Design review of a nanobody against a bacterial CRISPR-associated protein

The target was a bacterial CRISPR-associated protein: MKKMFLIFSHSLTQSQREDAVSNFGIDEFVTLPDELKKIWASIPPEAKSIRLCVDKIAEWIKQNSSQGDYVLVQGDFGATLLIVDFCFENGLIPVYSTTARDADEKTFADGTVKVQRTFKHVRFRKYERWK

The starting nanobody, numbered sequentially rather than by an antibody scheme: QVQLQESGGGLVQPGGSLRLSCAASGFTERIVYMSWVRQAPGEGREWVSDIEVDSDDKYYADSVKGRFTIARDNVKNTLYLLMDSLKSDDTAVYYCAREAISSTGISITIYWGQGTQVTVSS

Co-folded model of the target and the binder:
């Protein structure tokens, strides 16, 4: 049983769900509880240190994860770095979504078809350590 | 115990038609997506089609648009894939899947059927 923790502000797209299942064998997606989701979405830009608020998220991940679980983490650059470092220290696999520009055709329940220009998910890429 | 059981696969000639069914039972969690996914020998999984349950919005892979139709029967708790104009490239094991959200709303679990073989061959 392999989990992917979703530490980012958006819902997964179809291609993201497909990629996670097909390439990482994910069986379960886990989002943050609402309180922690609000913290992640609103990392205070005026704070000199963000360790205390990010630590709440890291602690929650630690208590709910198992070694080898995946963590999709995207957001504030400093907060992301802290969570990525935490993942490496705790046997978790931090990843991010790469995107490319695309035009997509969508058929709606009423039968209409629209072409929309979007950024489409290409792959989940593992964060890498320099050393 | 949650169960997904596919049926309706088989051997068919190019240009033929099949209807796949996926009967579901034992689900107590709210379903957010219902999907058909196929895997050909030596290849990765391809999402063929899905329904977003709340909106009834449907997705089709480019490879099947205009030939396949996804449908559901909520009374029978059954998902269908109507396959027309079948090609040899459609040969694969077809799985149904459901994505169910937990009562707390923080977890989405993917449930898979056992698969049904579709073979398109002259």
């Amino acid at each position: 049983m392999k989990k992917m923790f979703l530490i980012f502000s958006h819902s997964l797209t179809q291609s993201q769900r497909e990629d996670a299942v097909s390439n990482f064998g994910i069986d379960e997606f886990v989002t943050l509880p609402d309180e922690l989701k609000k913290i992640w979405a609103s990392i205070p830009p005026e704070a000199k240190s963000i360790r205390l608020c990010v630590d709440k998220i890291a602690e929650w991940i630690k208590q709910n994860s198992s070694q080898g679980d995946y963590v999709l983490v995207q957001g504030d650059f400093g907060a992301t770095l802290l969570i990525v470092d935490f993942c490496f220290e705790n046997g978790l696999i931090p990843v991010y979504s790469t995107t490319a520009r695309d035009a997509d055709e969508k058929t709606f329940a009423d039968g209409t078809v629209k072409v929309q220009r979007t950024f489409k998910h290409v792959r989940f890429r593992k964060y890498e350590r320099w050393k | 115990q949650v169960q997904l059981q596919e049926s309706g696969g088989g051997l068919v000639q190019p240009g033929g038609s099949l209807r796949l069914s996926c009967a579901a039972s034992g689900f107590t969690e709210r379903i957010v997506y219902m999907s058909w996914v196929r895997q050909a020998p030596g290849e990765g999984r391809e999402w063929v089609s899905d329904i977003e349950v709340d909106s009834d919005d449907k997705y089709y892979a480019d490879s099947v648009k205009g030939r396949f139709t996804i449908a559901r029967d909520n009374v029978k708790n059954t998902l269908y894939l109507l396959m027309d104009s079948l090609k040899s490239d459609d040969t694969a094991v077809y799985y149904c899947a459901r994505e169910a959200i937990s009562s707390t709303g923080i977890s989405i679990t993917i449930y898979w059927g056992q698969g049904t073989q579709v073979t398109v061959s002259s």

None of these binders was made or tested, so all structures and binding effects are computed predictions.

The first step changed the binder's Ile106 to Tyr in CDR3, where isoleucine made a backbone hydrogen bond with the target's Thr31. The predicted effect was stronger binding, and this design became the baseline. Tyrosine kept the bond and also lay against the target's Pro33 and Trp60, probably covering nonpolar surface that isoleucine had missed.

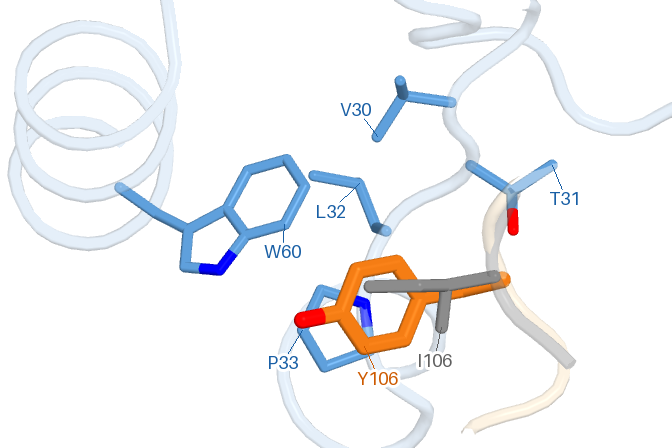
Ile106 to Tyr, with the old side chain in gray, the new one in orange, and target residues Val30, Thr31, Leu32, Pro33 and Trp60 in blue. These views use one predicted model apiece and draw its polar contacts as dashes; some don't hold up in repeat predictions, and the text doesn't count them.

The next step changed Ile110 to Leu, at a CDR3 position whose backbone paired with that of the target's Asp27. Predicted affinity declined sharply from the baseline, and Ile110 stayed. The variant could not be placed reliably on the target. Since these side chains differ only in branching, the site may depend on isoleucine's shape or its preference for an extended backbone.

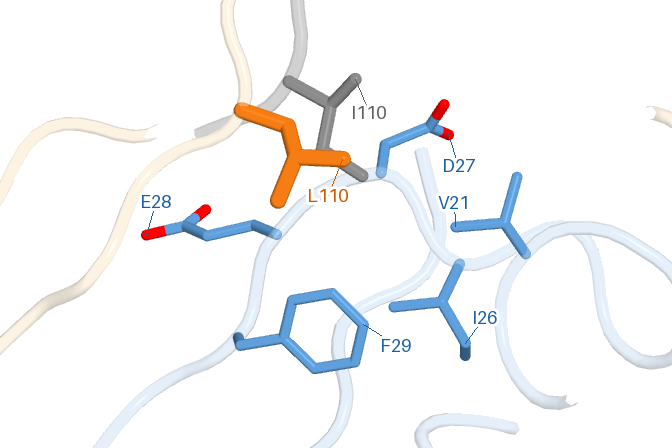
Ile110 to Leu, with target residues Val21, Ile26, Asp27, Glu28 and Phe29.

In CDR2, the change of Tyr59 to Ser replaced a ring that rested against the target's Gln14. The prediction marked affinity as down, so tyrosine was retained. Serine formed a hydrogen bond to Gln14, which apparently did not make up for the ring's broader contact.

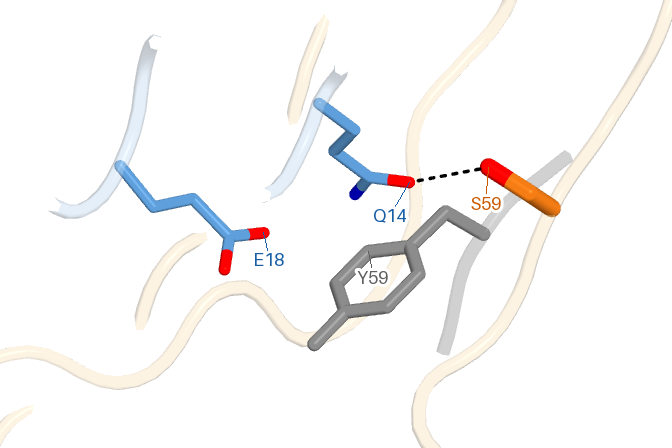
Tyr59 to Ser, with target residues Gln14 and Glu18.

Back in CDR3, Ser107 to Leu altered a residue that hydrogen-bonded to the target's Glu28. The binder with this change was predicted to be comparable to the baseline, and it was not carried forward. Leucine lay against Glu28, while the binder's Thr109 gained a hydrogen bond and close contact with that same glutamate. These gains may have offset the lost serine bond.

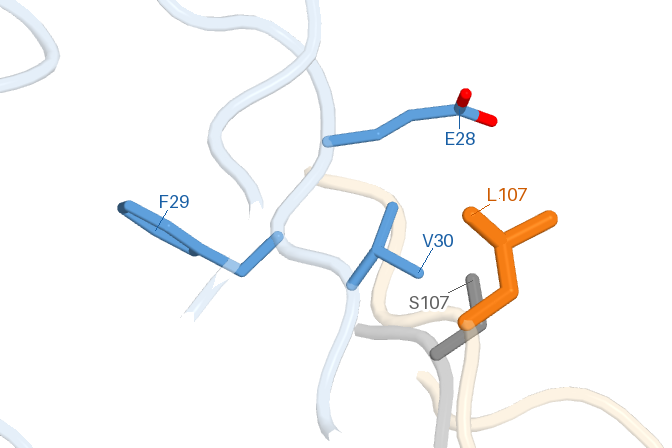
Ser107 to Leu, with target residues Glu28, Phe29 and Val30.

The binder's Tyr106, which contacted the target's Pro33 and Trp60 and bonded to the backbone of Thr31, was then changed to Ser. Predicted binding went down steeply, and tyrosine stayed. No dependable bound structure emerged. Serine could in principle make the same backbone bond, which suggests that the loop also needed nonpolar bulk here.

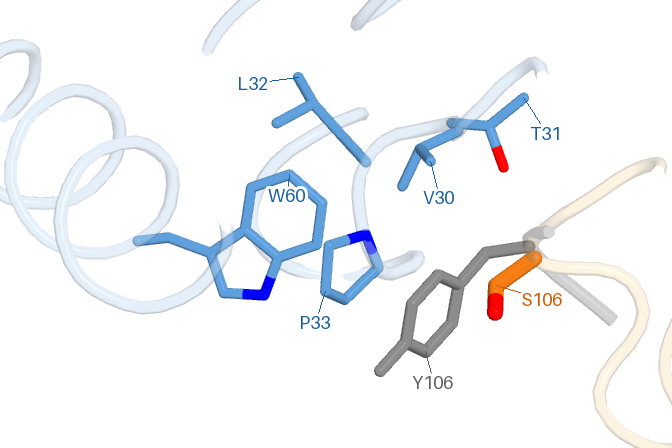
Tyr106 to Ser, with target residues Val30 through Pro33 and Trp60.

Another step changed Tyr106 to Leu, replacing the same ring beside the target's Pro33 and Trp60. The expected effect was neither stronger nor weaker binding, and the baseline kept tyrosine. Leucine preserved the Thr31 bond and the Pro33 contact but lost Trp60. Covering Pro33 therefore seemed more important than being aromatic or reaching Trp60.

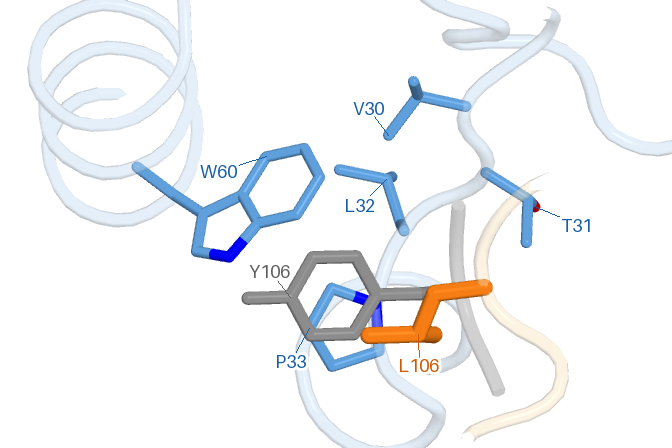
Tyr106 to Leu, with target residues Val30 through Pro33 and Trp60.

In CDR1, Tyr33 to Phe removed the hydroxyl from a ring lying against the target's Arg17. Computed affinity declined from the baseline, and the change was dropped. Phenylalanine still lay against Arg17, so the contacts did not explain the loss. The hydroxyl may have suited the polar surroundings of the arginine.

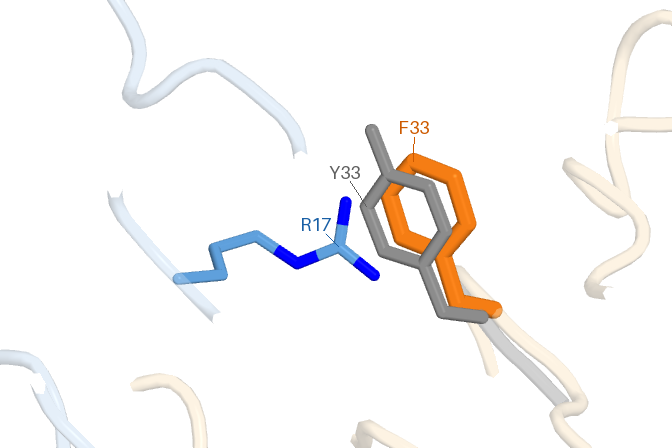
Tyr33 to Phe, with target residue Arg17.

The change of Tyr106 to Thr put a short, branched residue where the binder met the target's Thr31, Pro33 and Trp60. Affinity was flagged as lower in the prediction, and tyrosine remained. Threonine kept only the backbone bond to Thr31, consistent with the idea that this position benefited from reaching Pro33.

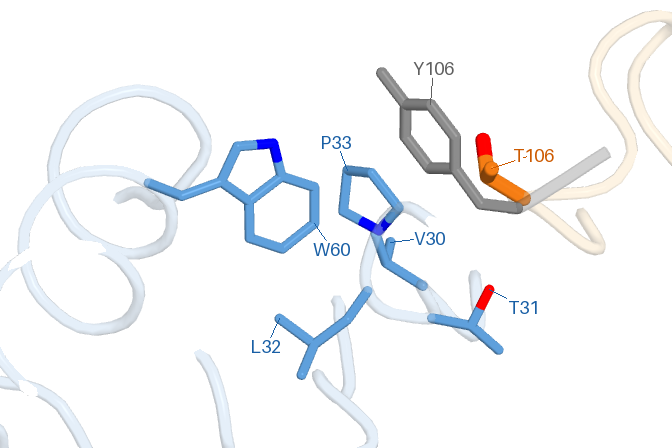
Tyr106 to Thr, with target residues Val30 through Pro33 and Trp60.

Next came Ser35 to Glu in CDR1, where serine only grazed the target's Arg17. This binder was predicted to be far weaker than the baseline and was set aside. Its position on the target was too uncertain to show contacts. An acid near arginine can look attractive, but the binder's Asp50 and Glu99 already formed salt bridges with Arg17, and glutamate may have crowded the site or added repulsion.

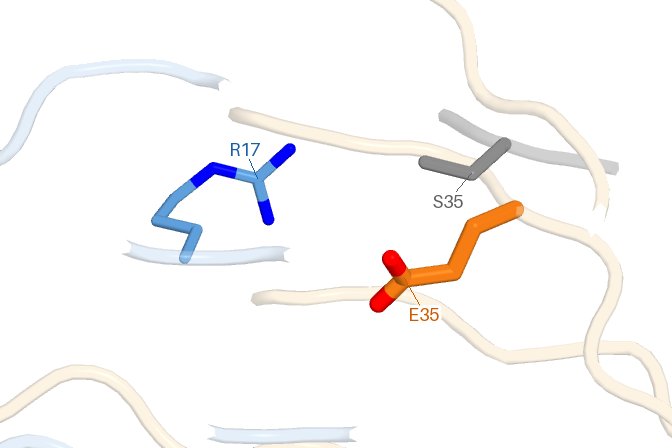
Ser35 to Glu, with target residue Arg17.

The binder's Tyr33 was then changed to Ile, exchanging the ring against the target's Arg17 for a branched aliphatic group. Modelled binding fell a long way, so Tyr33 stayed. There was no trustworthy arrangement of the complex. Given the milder loss with phenylalanine, a flat aromatic face probably mattered, as such faces pair well with arginine's planar, charged end.

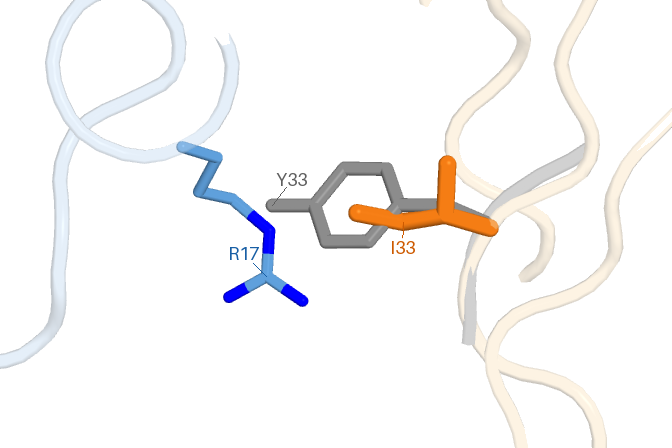
Tyr33 to Ile, with target residue Arg17.

In CDR3, Ile108 to Arg altered a residue whose backbone hydrogen-bonded to that of the target's Phe29. The predicted effect was much weaker binding, and the change was discarded. No clear binding mode was found. A long, charged side chain may have been poorly tolerated near the target's nonpolar Phe29 and positive Arg17.

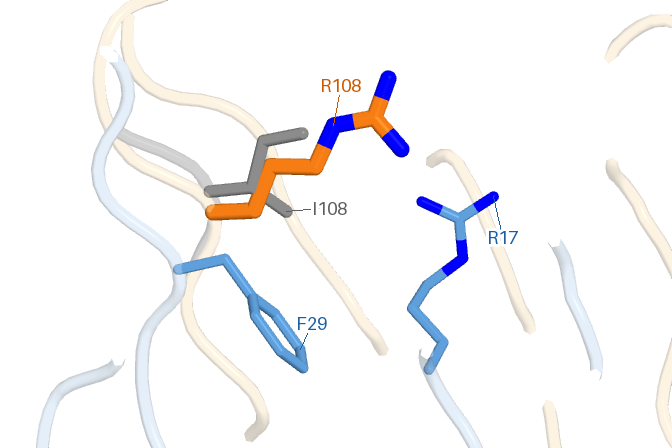
Ile108 to Arg, with target residues Arg17 and Phe29.

The following step changed the binder's Ile110 to Arg, at the backbone pairing with the target's Asp27. Expected affinity showed a large decline from the baseline, and isoleucine was kept. The complex could not be modelled with confidence. Because leucine had also fared badly, losing isoleucine's shape was a more consistent explanation than charge alone.

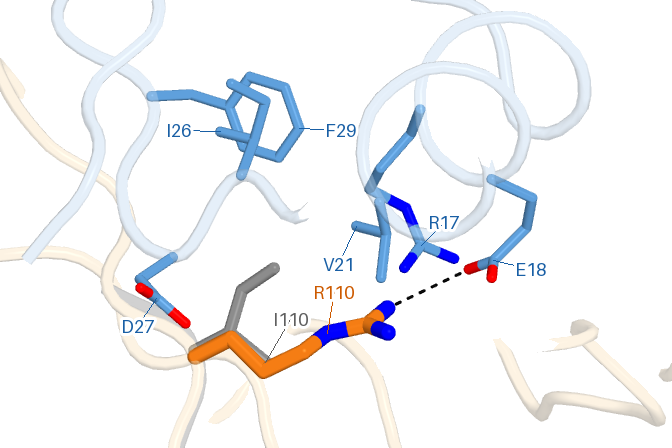
Ile110 to Arg, with target residues Arg17, Glu18, Val21, Ile26, Asp27 and Phe29.

Ser107 to Arg revisited the binder's serine that hydrogen-bonded to the target's Glu28. The prediction marked affinity as up, and Arg107 joined Tyr106 in the baseline. Arginine formed a salt bridge with Glu28 and lay along both Glu28 and the target's Val30. It probably helped by combining opposite charge with reach, whereas leucine had offered only uncharged contact with Glu28.

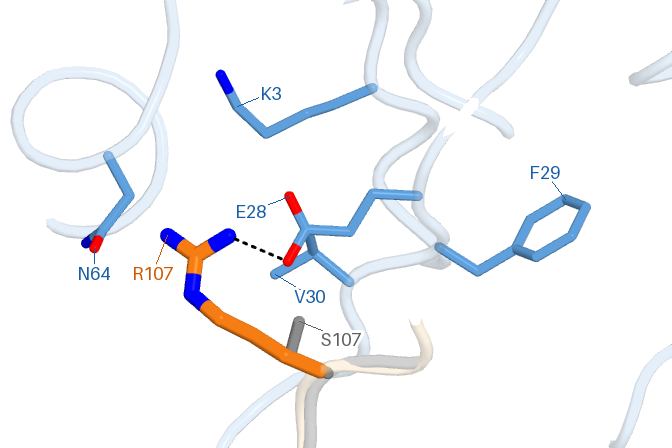
Ser107 to Arg, with target residues Lys3, Glu28, Phe29, Val30 and Asn64.

Further along CDR3, Thr109 to Arg replaced a residue in only glancing contact with the target's Asp27 and Glu28. The resulting binder was predicted to be stronger than the baseline and took its place. Arginine also just brushed those residues, so its direct contacts did not account for the gain. Longer-range attraction to the acidic pair was one possible cause.

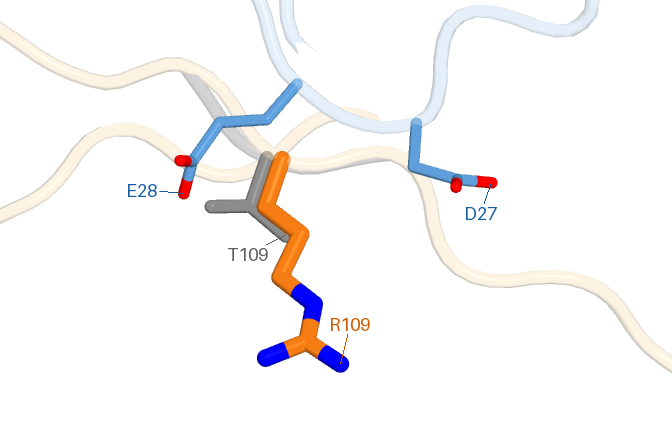
Thr109 to Arg, with target residues Asp27 and Glu28.

The binder's Arg107 was next changed to Thr. In this baseline, the arginine had a hydrogen bond to the target's Asn64 as well as its salt bridge with Glu28 and its contacts along Glu28 and Val30. Predicted binding went down, and Arg107 was retained. Threonine merely rested against Glu28, presumably lacking the charge and length for the other interactions.

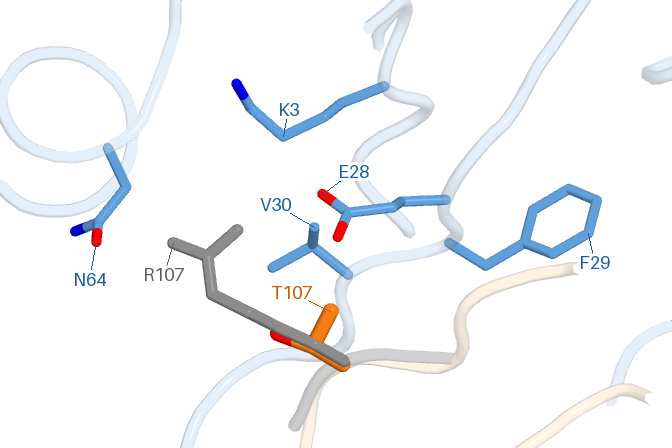
Arg107 to Thr, with target residues Lys3, Glu28, Phe29, Val30 and Asn64.

Ile108 to Val shortened the binder residue whose backbone paired with the target's Phe29. The expected effect was that binding became neither stronger nor weaker, and the baseline kept isoleucine. Valine preserved the backbone bond. In light of the arginine result, a branched nonpolar side chain seemed to suit the site, with isoleucine's extra carbon adding little.

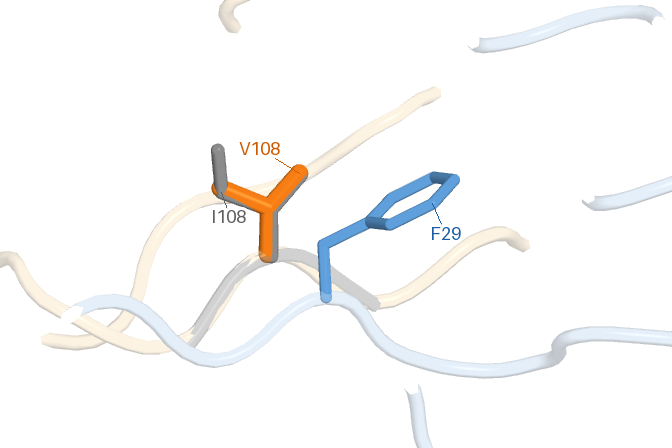
Ile108 to Val, with target residue Phe29.

The best design overall carried Ile106 to Tyr, Ser107 to Arg and Thr109 to Arg. It was predicted to bind far better than the starting nanobody, with a confidently modelled interface.

Its sequence was: QVQLQESGGGLVQPGGSLRLSCAASGFTERIVYMSWVRQAPGEGREWVSDIEVDSDDKYYADSVKGRFTIARDNVKNTLYLLMDSLKSDDTAVYYCAREAISSTGYRIRIYWGQGTQVTVSS

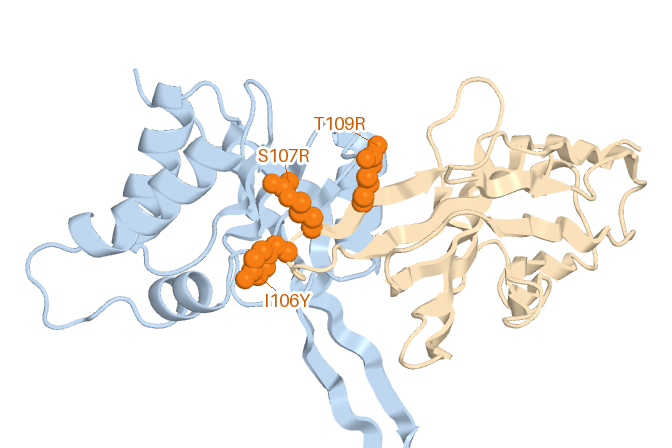
The whole final complex, with the target in pale blue, the binder in pale orange and the changed side chains Tyr106, Arg107 and Arg109 as orange spheres.

The predictions favored a CDR3 running alongside the target like an added strand, with binder positions 106, 108 and 110 bonded backbone to backbone with the target's Thr31, Phe29 and Asp27. Position 106 did best with tyrosine or leucine, both able to cover the target's Pro33; the Trp60 contact was absent from the final model. Position 108 accepted isoleucine or valine, while position 110 tolerated neither replacement for isoleucine. Between them, arginine was favored at 107 and 109, near the target's acidic Asp27 and Glu28.

Around the target's helix, the predictions favored keeping the binder's Tyr33 against Arg17 and its Tyr59 against Gln14. The binder's Asp50 and Glu99 formed salt bridges with Arg17, and its framework residues Arg45, Trp47 and Trp112 met the target surface formed by Glu18, Val21 and Ser22, although none of those binder residues was varied. The changes to avoid in the binder, according to the predictions, were small polar residues at 59 and 106, phenylalanine and especially isoleucine at 33, glutamate at 35, leucine at 110, and arginine at 108 or 110.